A helical tyrosine set among lysines marks this site on a DJ-1/PfpI family protein from Mycoplasmatota, targeted here with a 73-residue minibinder. All structures and binding effects are predictions from modelled interfaces, not measurements.

Target sequence (possibly one domain): MKGLILLADYFEDIEALATNDLLRRAKISTELVSMTNSRTVMSQSGLKLQVRKLFSEIKFEDFDFLVIPGGKAVSVTHLESKDTQSAIQYFHENNKLICAICAAPAVLGKHGLLDGKKFTCFPSFEKYAPKGKYLPKKTVVQDGNIITSKAAGTTFDFAYKIISYLLGKDAAKRLSKEIYS

Starting binder: QSARRRAMREFLEERGLYGDDGIFDDDDIDDLLDIAYNPDGDNRYARRALGLDDDEIERILRGYRRYARRALQ

Co-folded model of the target and the binder:
């Protein structure tokens, strides 16, 4: 199994890096791709992350699921990105898992993927999903093949829900014990 | 076992917490039952999987225990 993780400048450090770390600990392969023209992506906290691939260099069919971290990257890039839209549309049309955290669920809502779906997100970003079923008290929500989560502080809940979807509850539970979480 | 699961589902339905318009699904029922019937056990993962804070979980479970005493006895 292989996940596609979309990194634009100002991506939220915890949401991107902890999700990637936990998925790889569970033996799930991932590719972090730059949504820019550079293999160096600036994080929200000011770190420079070197990645192997640009978005233009990947093929969607090589991936089993999509992850969109939040951060200022959502407002600065993803909400208006045709590339992000094309990724979301591919995974939706192929009934593949789509995971979005913090502000990133707004991108799904903007393109109609949350219509009639239960979801959560960072406060105020639910306005992009007026036809969705917003669950503000939940740290993570799964509805069908869509997993959403609230914020950086809920990243572990987010990652464990993804692992549970892909590998089953026992795999996620074992990992949580292994790393003392 | 099936009686407890049915009682939990009914309790949650009565409060609008289960189903298409509720906050809990079938997997959540299993986690709530684990916490409710193994209070001294290690239920940290079940609590994390529910995705609610502990005060909210405890409020729900207090209501369930009251309901279950009538429904299962």

Initially, a binder loop spanning Gly19 to Ile23 meets target Lys118, Lys133 and Leu135, and helix 2 forms salt bridges with Lys138 and Lys169. Helix 3 reaches that target tyrosine, Tyr160, while the following loop and helix 4 meet target residues 137 to 139. Each round mutates the incumbent, the best design so far, and is compared with it.

Round 1 combines D27L in helix 2 with G51H in the loop after helix 3, and greatly underperforms in silico. Binder Asp27 only grazes target Lys169, whereas Gly51 hydrogen-bonds backbone to backbone with target Thr139. The variant cannot be placed reliably. Histidine may crowd that close approach, although the two mutations are not separated.

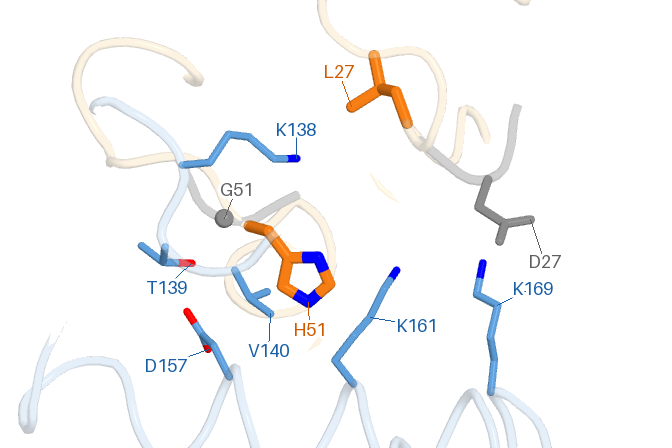
G51H and D27L near target Lys138, Thr139 and Lys169, with old side chains gray, new ones orange and target residues blue. Each close-up shows one of several predicted models, with close polar atoms joined by dashes; the text follows the consensus of the predictions, so the two can differ.

Round 2, Y45A in helix 3, performs on a par with the incumbent. Binder Tyr45 rests against target Ala172 and Lys173; alanine retains only Lys173. The tyrosine ring appears to add little in this setting, and the incumbent stands.

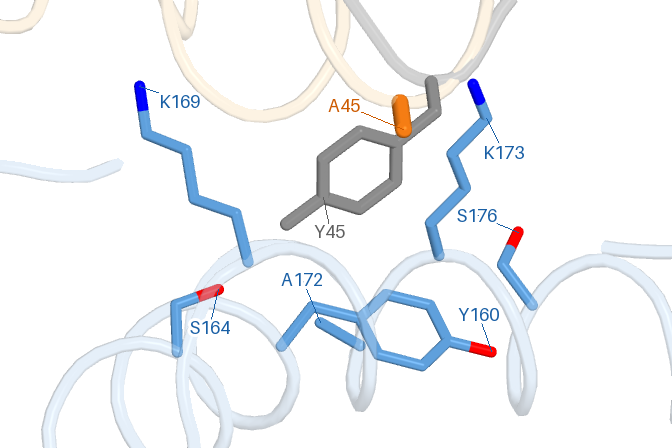
Y45A beside target Tyr160, Ala172 and Lys173.

In round 3, D20E, F24R, Y45F and G51A together underperform by a wide margin. In the incumbent, loop residue Asp20 has a backbone hydrogen bond to target Lys133, while Phe24 makes no lasting target contact. No dependable binding mode emerges. Even a methyl group might disturb the Gly51 pairing with target Thr139, but any of these mutations could be responsible.

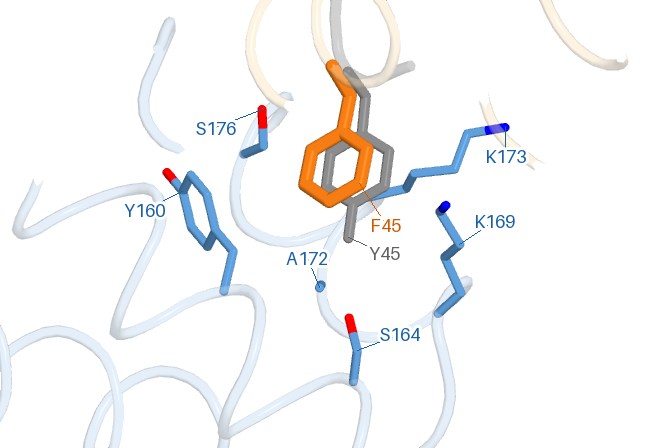
Y45F beside target Tyr160, Lys169, Ala172 and Lys173.

Round 4 pairs D27E and D28S in helix 2, with essentially no change in silico. Binder Glu27 brushes target Lys169 as aspartate does, and Ser28 gives up the salt bridge to target Lys138. That bridge seems dispensable, perhaps because water weakens exposed charge pairs. Neither mutation is kept.

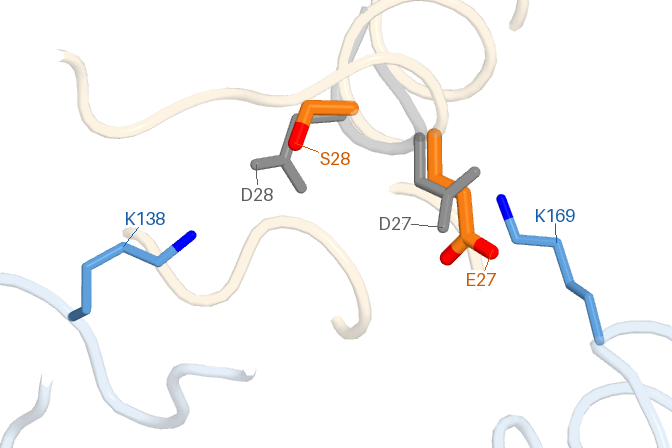
D27E and D28S with target Lys138 and Lys169.

The loop mutation D42G, in round 5, also matches the incumbent and is not retained. A glancing contact with target Lys177 gives way to one with Lys173, and binder Arg44 gains a hydrogen bond to the backbone of target Ser181, without evident benefit.

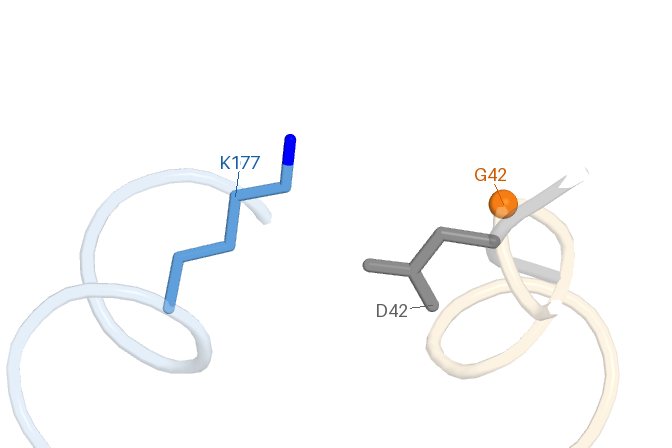
D42G near target Lys177.

With G51E and L52E, round 6 underperforms severely. Binder Leu52 normally lies against target Lys137 and Lys138, next to the Gly51 backbone pairing, but the variant's placement is uncertain. Acids might seem suited to lysines, yet lysine also has a hydrocarbon stem, which leucine may cover better. Losing the glycine could equally explain the result.

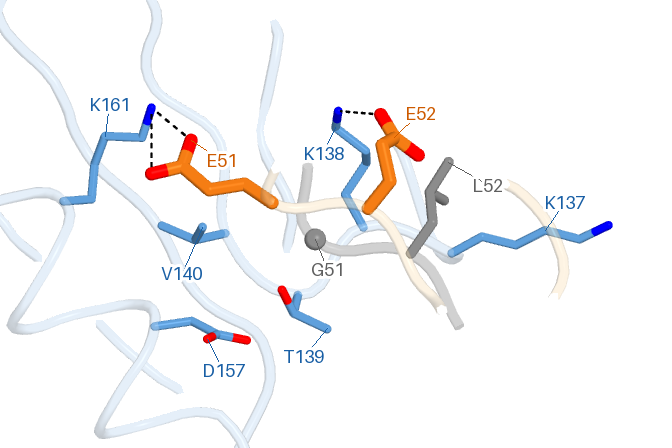
G51E and L52E near target Lys137, Lys138 and Thr139.

Round 7 introduces R15M, D20S, G22L and I23F, and heavily underperforms in silico. In the incumbent, Arg15 of helix 1 has no stable target contact, Asp20 and Gly22 bond through the backbone to target Lys133 and Lys118, and Ile23 rests on Leu135. No credible complex is obtained. Added bulk may distort this loop, though no single mutation can be blamed.

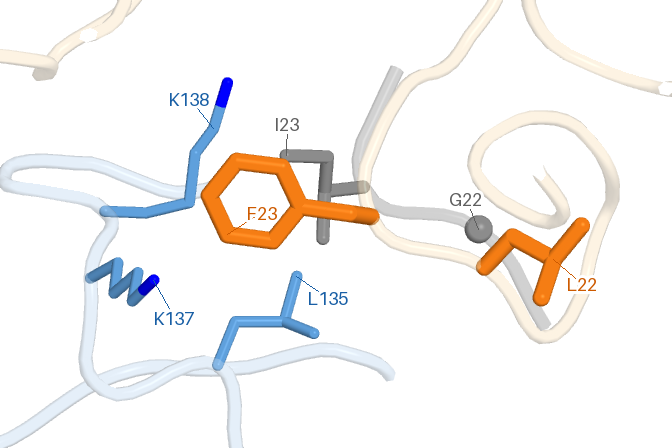
I23F and G22L near target Leu135, Lys137 and Lys138.

In round 8, D31E in helix 2 outperforms the incumbent and replaces it. Binder Glu31 preserves the salt bridge to target Lys169 and also packs against that lysine, while binder Ile23 loses contact with Leu135. The extra methylene may let the two side chains lie together more comfortably in this design.

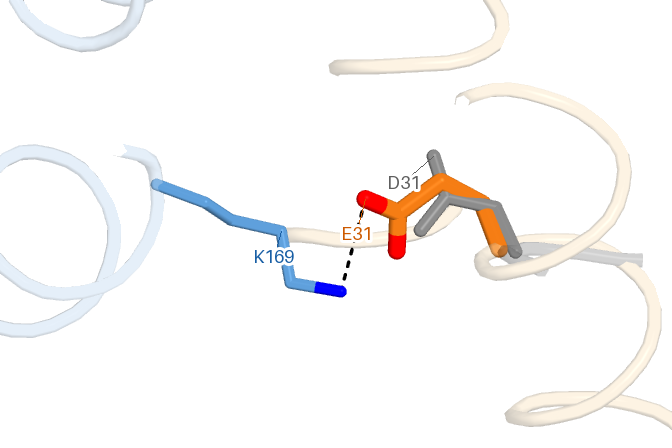
D31E with target Lys169.

D20E and G22D, tried in round 9, underperform in silico and are discarded. Backbone hydrogen bonds from these binder positions to target Lys133 and Lys118 dwindle to marginal contacts, although binder Asp21 and Ile23 gain packing on Lys133 and Lys138, respectively. Loop shape seems to matter more here than added negative charge.

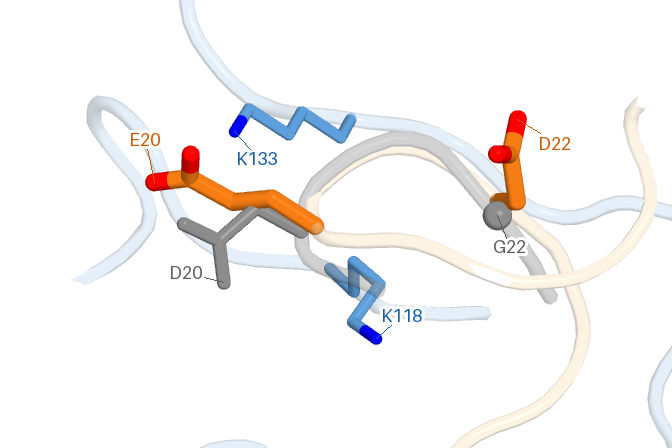
D20E and G22D near target Lys118 and Lys133.

Round 10 brings E14Q in helix 1 and D27Q in helix 2, which outperform the incumbent and are carried forward. Binder position 14 remains without steady target contact, and Gln27 just reaches target Gln142. Elsewhere, binder Asp34 gains a salt bridge to Lys169, and Arg48 a hydrogen bond to the Ser181 backbone. Removing two charges from an acid-rich stretch may help indirectly, but their shares are unknown.

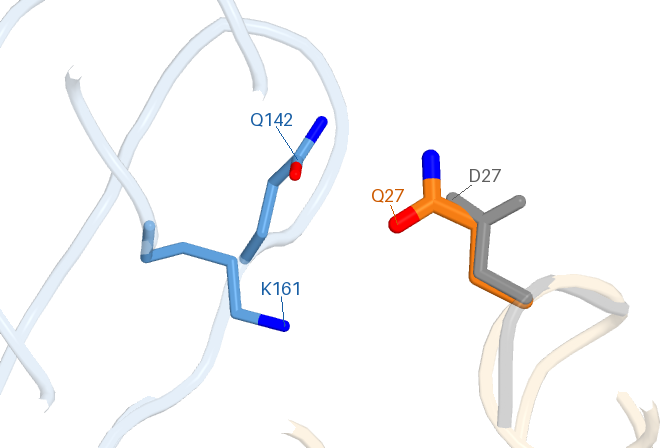
D27Q near target Gln142 and Lys161.

In round 11, the combination of D20S, Y45F, R48H and G63P outperforms in silico, becoming the incumbent. Binder Phe45 adds target Tyr160 to the packing that tyrosine by now makes with Lys169, Ala172 and Lys173. Binder His48 trades arginine's salt bridge to target Asp157 for a hydrogen bond, keeps the Tyr160 packing and the Ser181 backbone bond, and gains further bonding and packing with Ser181. These two helix 3 rings plausibly fit more snugly around the target tyrosine.

Binder Ser20 preserves the backbone bond to Lys133, and Pro63 in helix 4 makes no persistent target contact. Binder Ile23 and Glu56 gain packing on target Lys138 and Lys137, respectively, while the Asp34 bridge disappears.

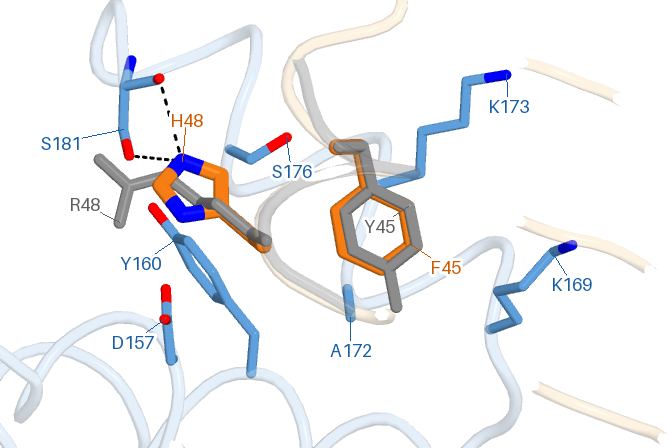
Y45F and R48H among target Asp157, Tyr160, Lys169, Ala172, Lys173 and Ser181.

Round 12 applies the reversions F45Y and H48R, and underperforms the incumbent, which stays. Binder Tyr45 loses target Tyr160, while Arg48 regains the Asp157 salt bridge but loses Ser181. This supports the Phe45 and His48 pair as a source of the preceding gain, without distinguishing between them.

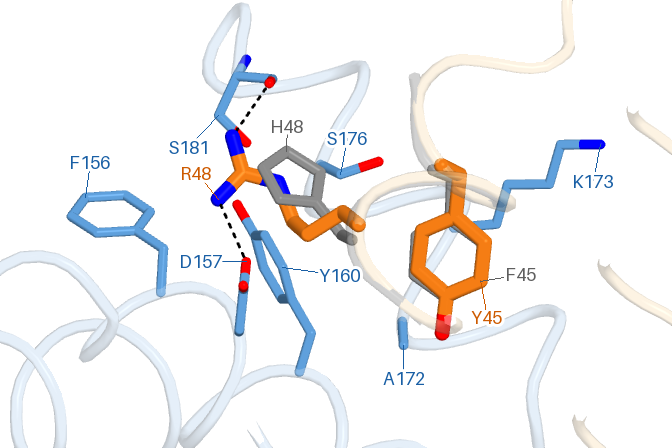
F45Y and H48R among target Asp157, Tyr160, Ala172, Lys173 and Ser181.

Another reversion, E31D in round 13, performs comparably in silico, so Glu31 remains. Either acid bridges to target Lys169. Glutamate no longer packs on that lysine in this incumbent, which may explain why its earlier advantage has faded.

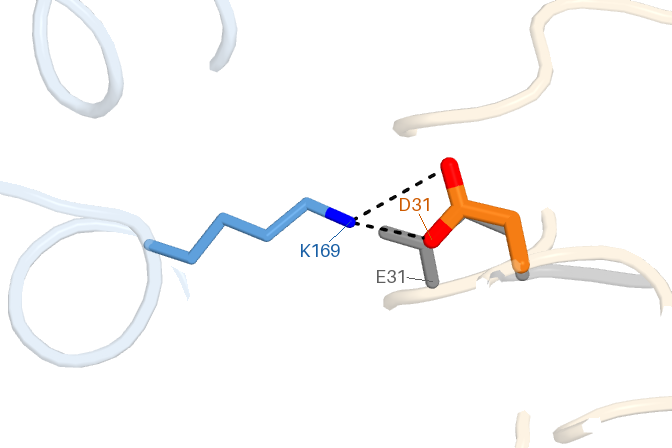
E31D with target Lys169.

L50F in helix 3, the sole mutation of round 14, underperforms drastically. Binder Leu50 has a backbone hydrogen bond to target Lys138; with phenylalanine, no trustworthy arrangement is found. The rigid ring may obstruct this approach or disturb the binder's own packing.

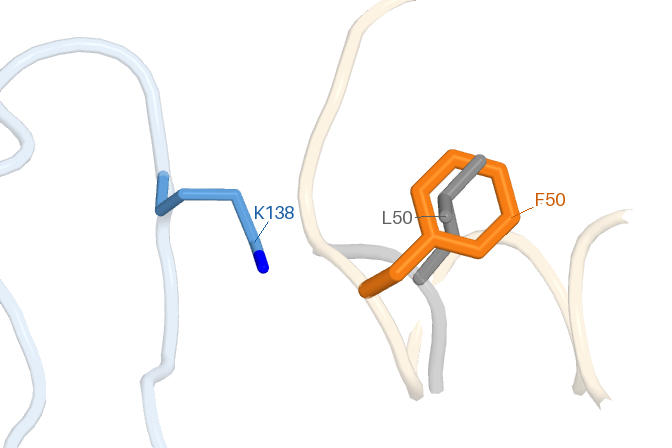
L50F near target Lys138.

Round 15 combines G22Y and G51H, and falls far short of the incumbent in silico. Both binder glycines make backbone hydrogen bonds, to target Lys118 and Thr139 respectively, and the variant has no reliable placement. Glycine permits close approaches and unusual backbone angles, either of which these loops may need.

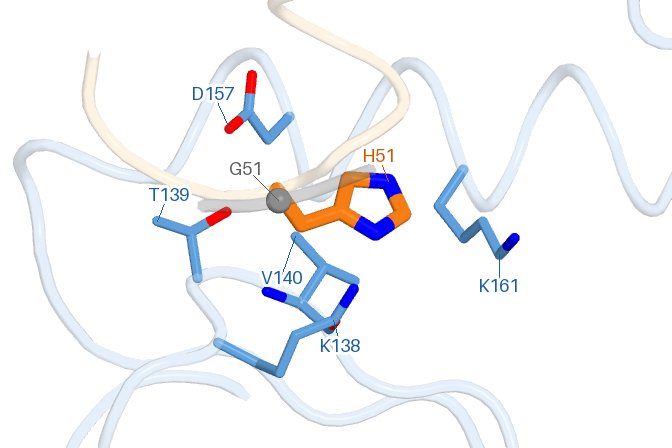
G51H near target Lys138, Thr139 and Val140.

The best design overall comes from round 11 and carries E14Q, D20S, D27Q, D31E, Y45F, R48H and G63P. It far outperforms the starting binder in silico, and its interface is predicted with confidence, although binder Arg59 lies near the like charge of target Lys137.

Final binder: QSARRRAMREFLEQRGLYGSDGIFDDQDIDELLDIAYNPDGDNRFARHALGLDDDEIERILRPYRRYARRALQ

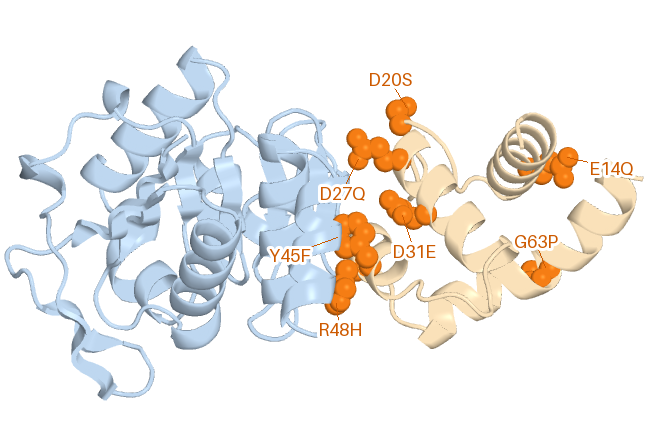
The final complex, with the target pale blue, the binder pale orange and side chains that differ from the start as orange spheres.

For this target, the predictions favor a binder that preserves close backbone contacts: positions 19 to 22 with target Lys118 and Lys133, and 49 to 51 with Lys161, Lys138 and Thr139. Glycine appears safest at 22 and 51, since every variant replacing either underperforms, though always alongside other mutations. Leucine is preferred over phenylalanine at 50, and the leucine at 52 is best retained.

Around target Tyr160, the predictions favor a nonpolar ring at binder position 45 together with a compact, hydrogen-bonding histidine at 48, reaching Asp157 and Ser181. Either acid at 31 can serve target Lys169, and binder Asp21 and Glu56 pair with Lys133 and Lys137, though neither is tested. The things to avoid are bulk at the backbone contacts and acids added merely because the site is rich in lysine.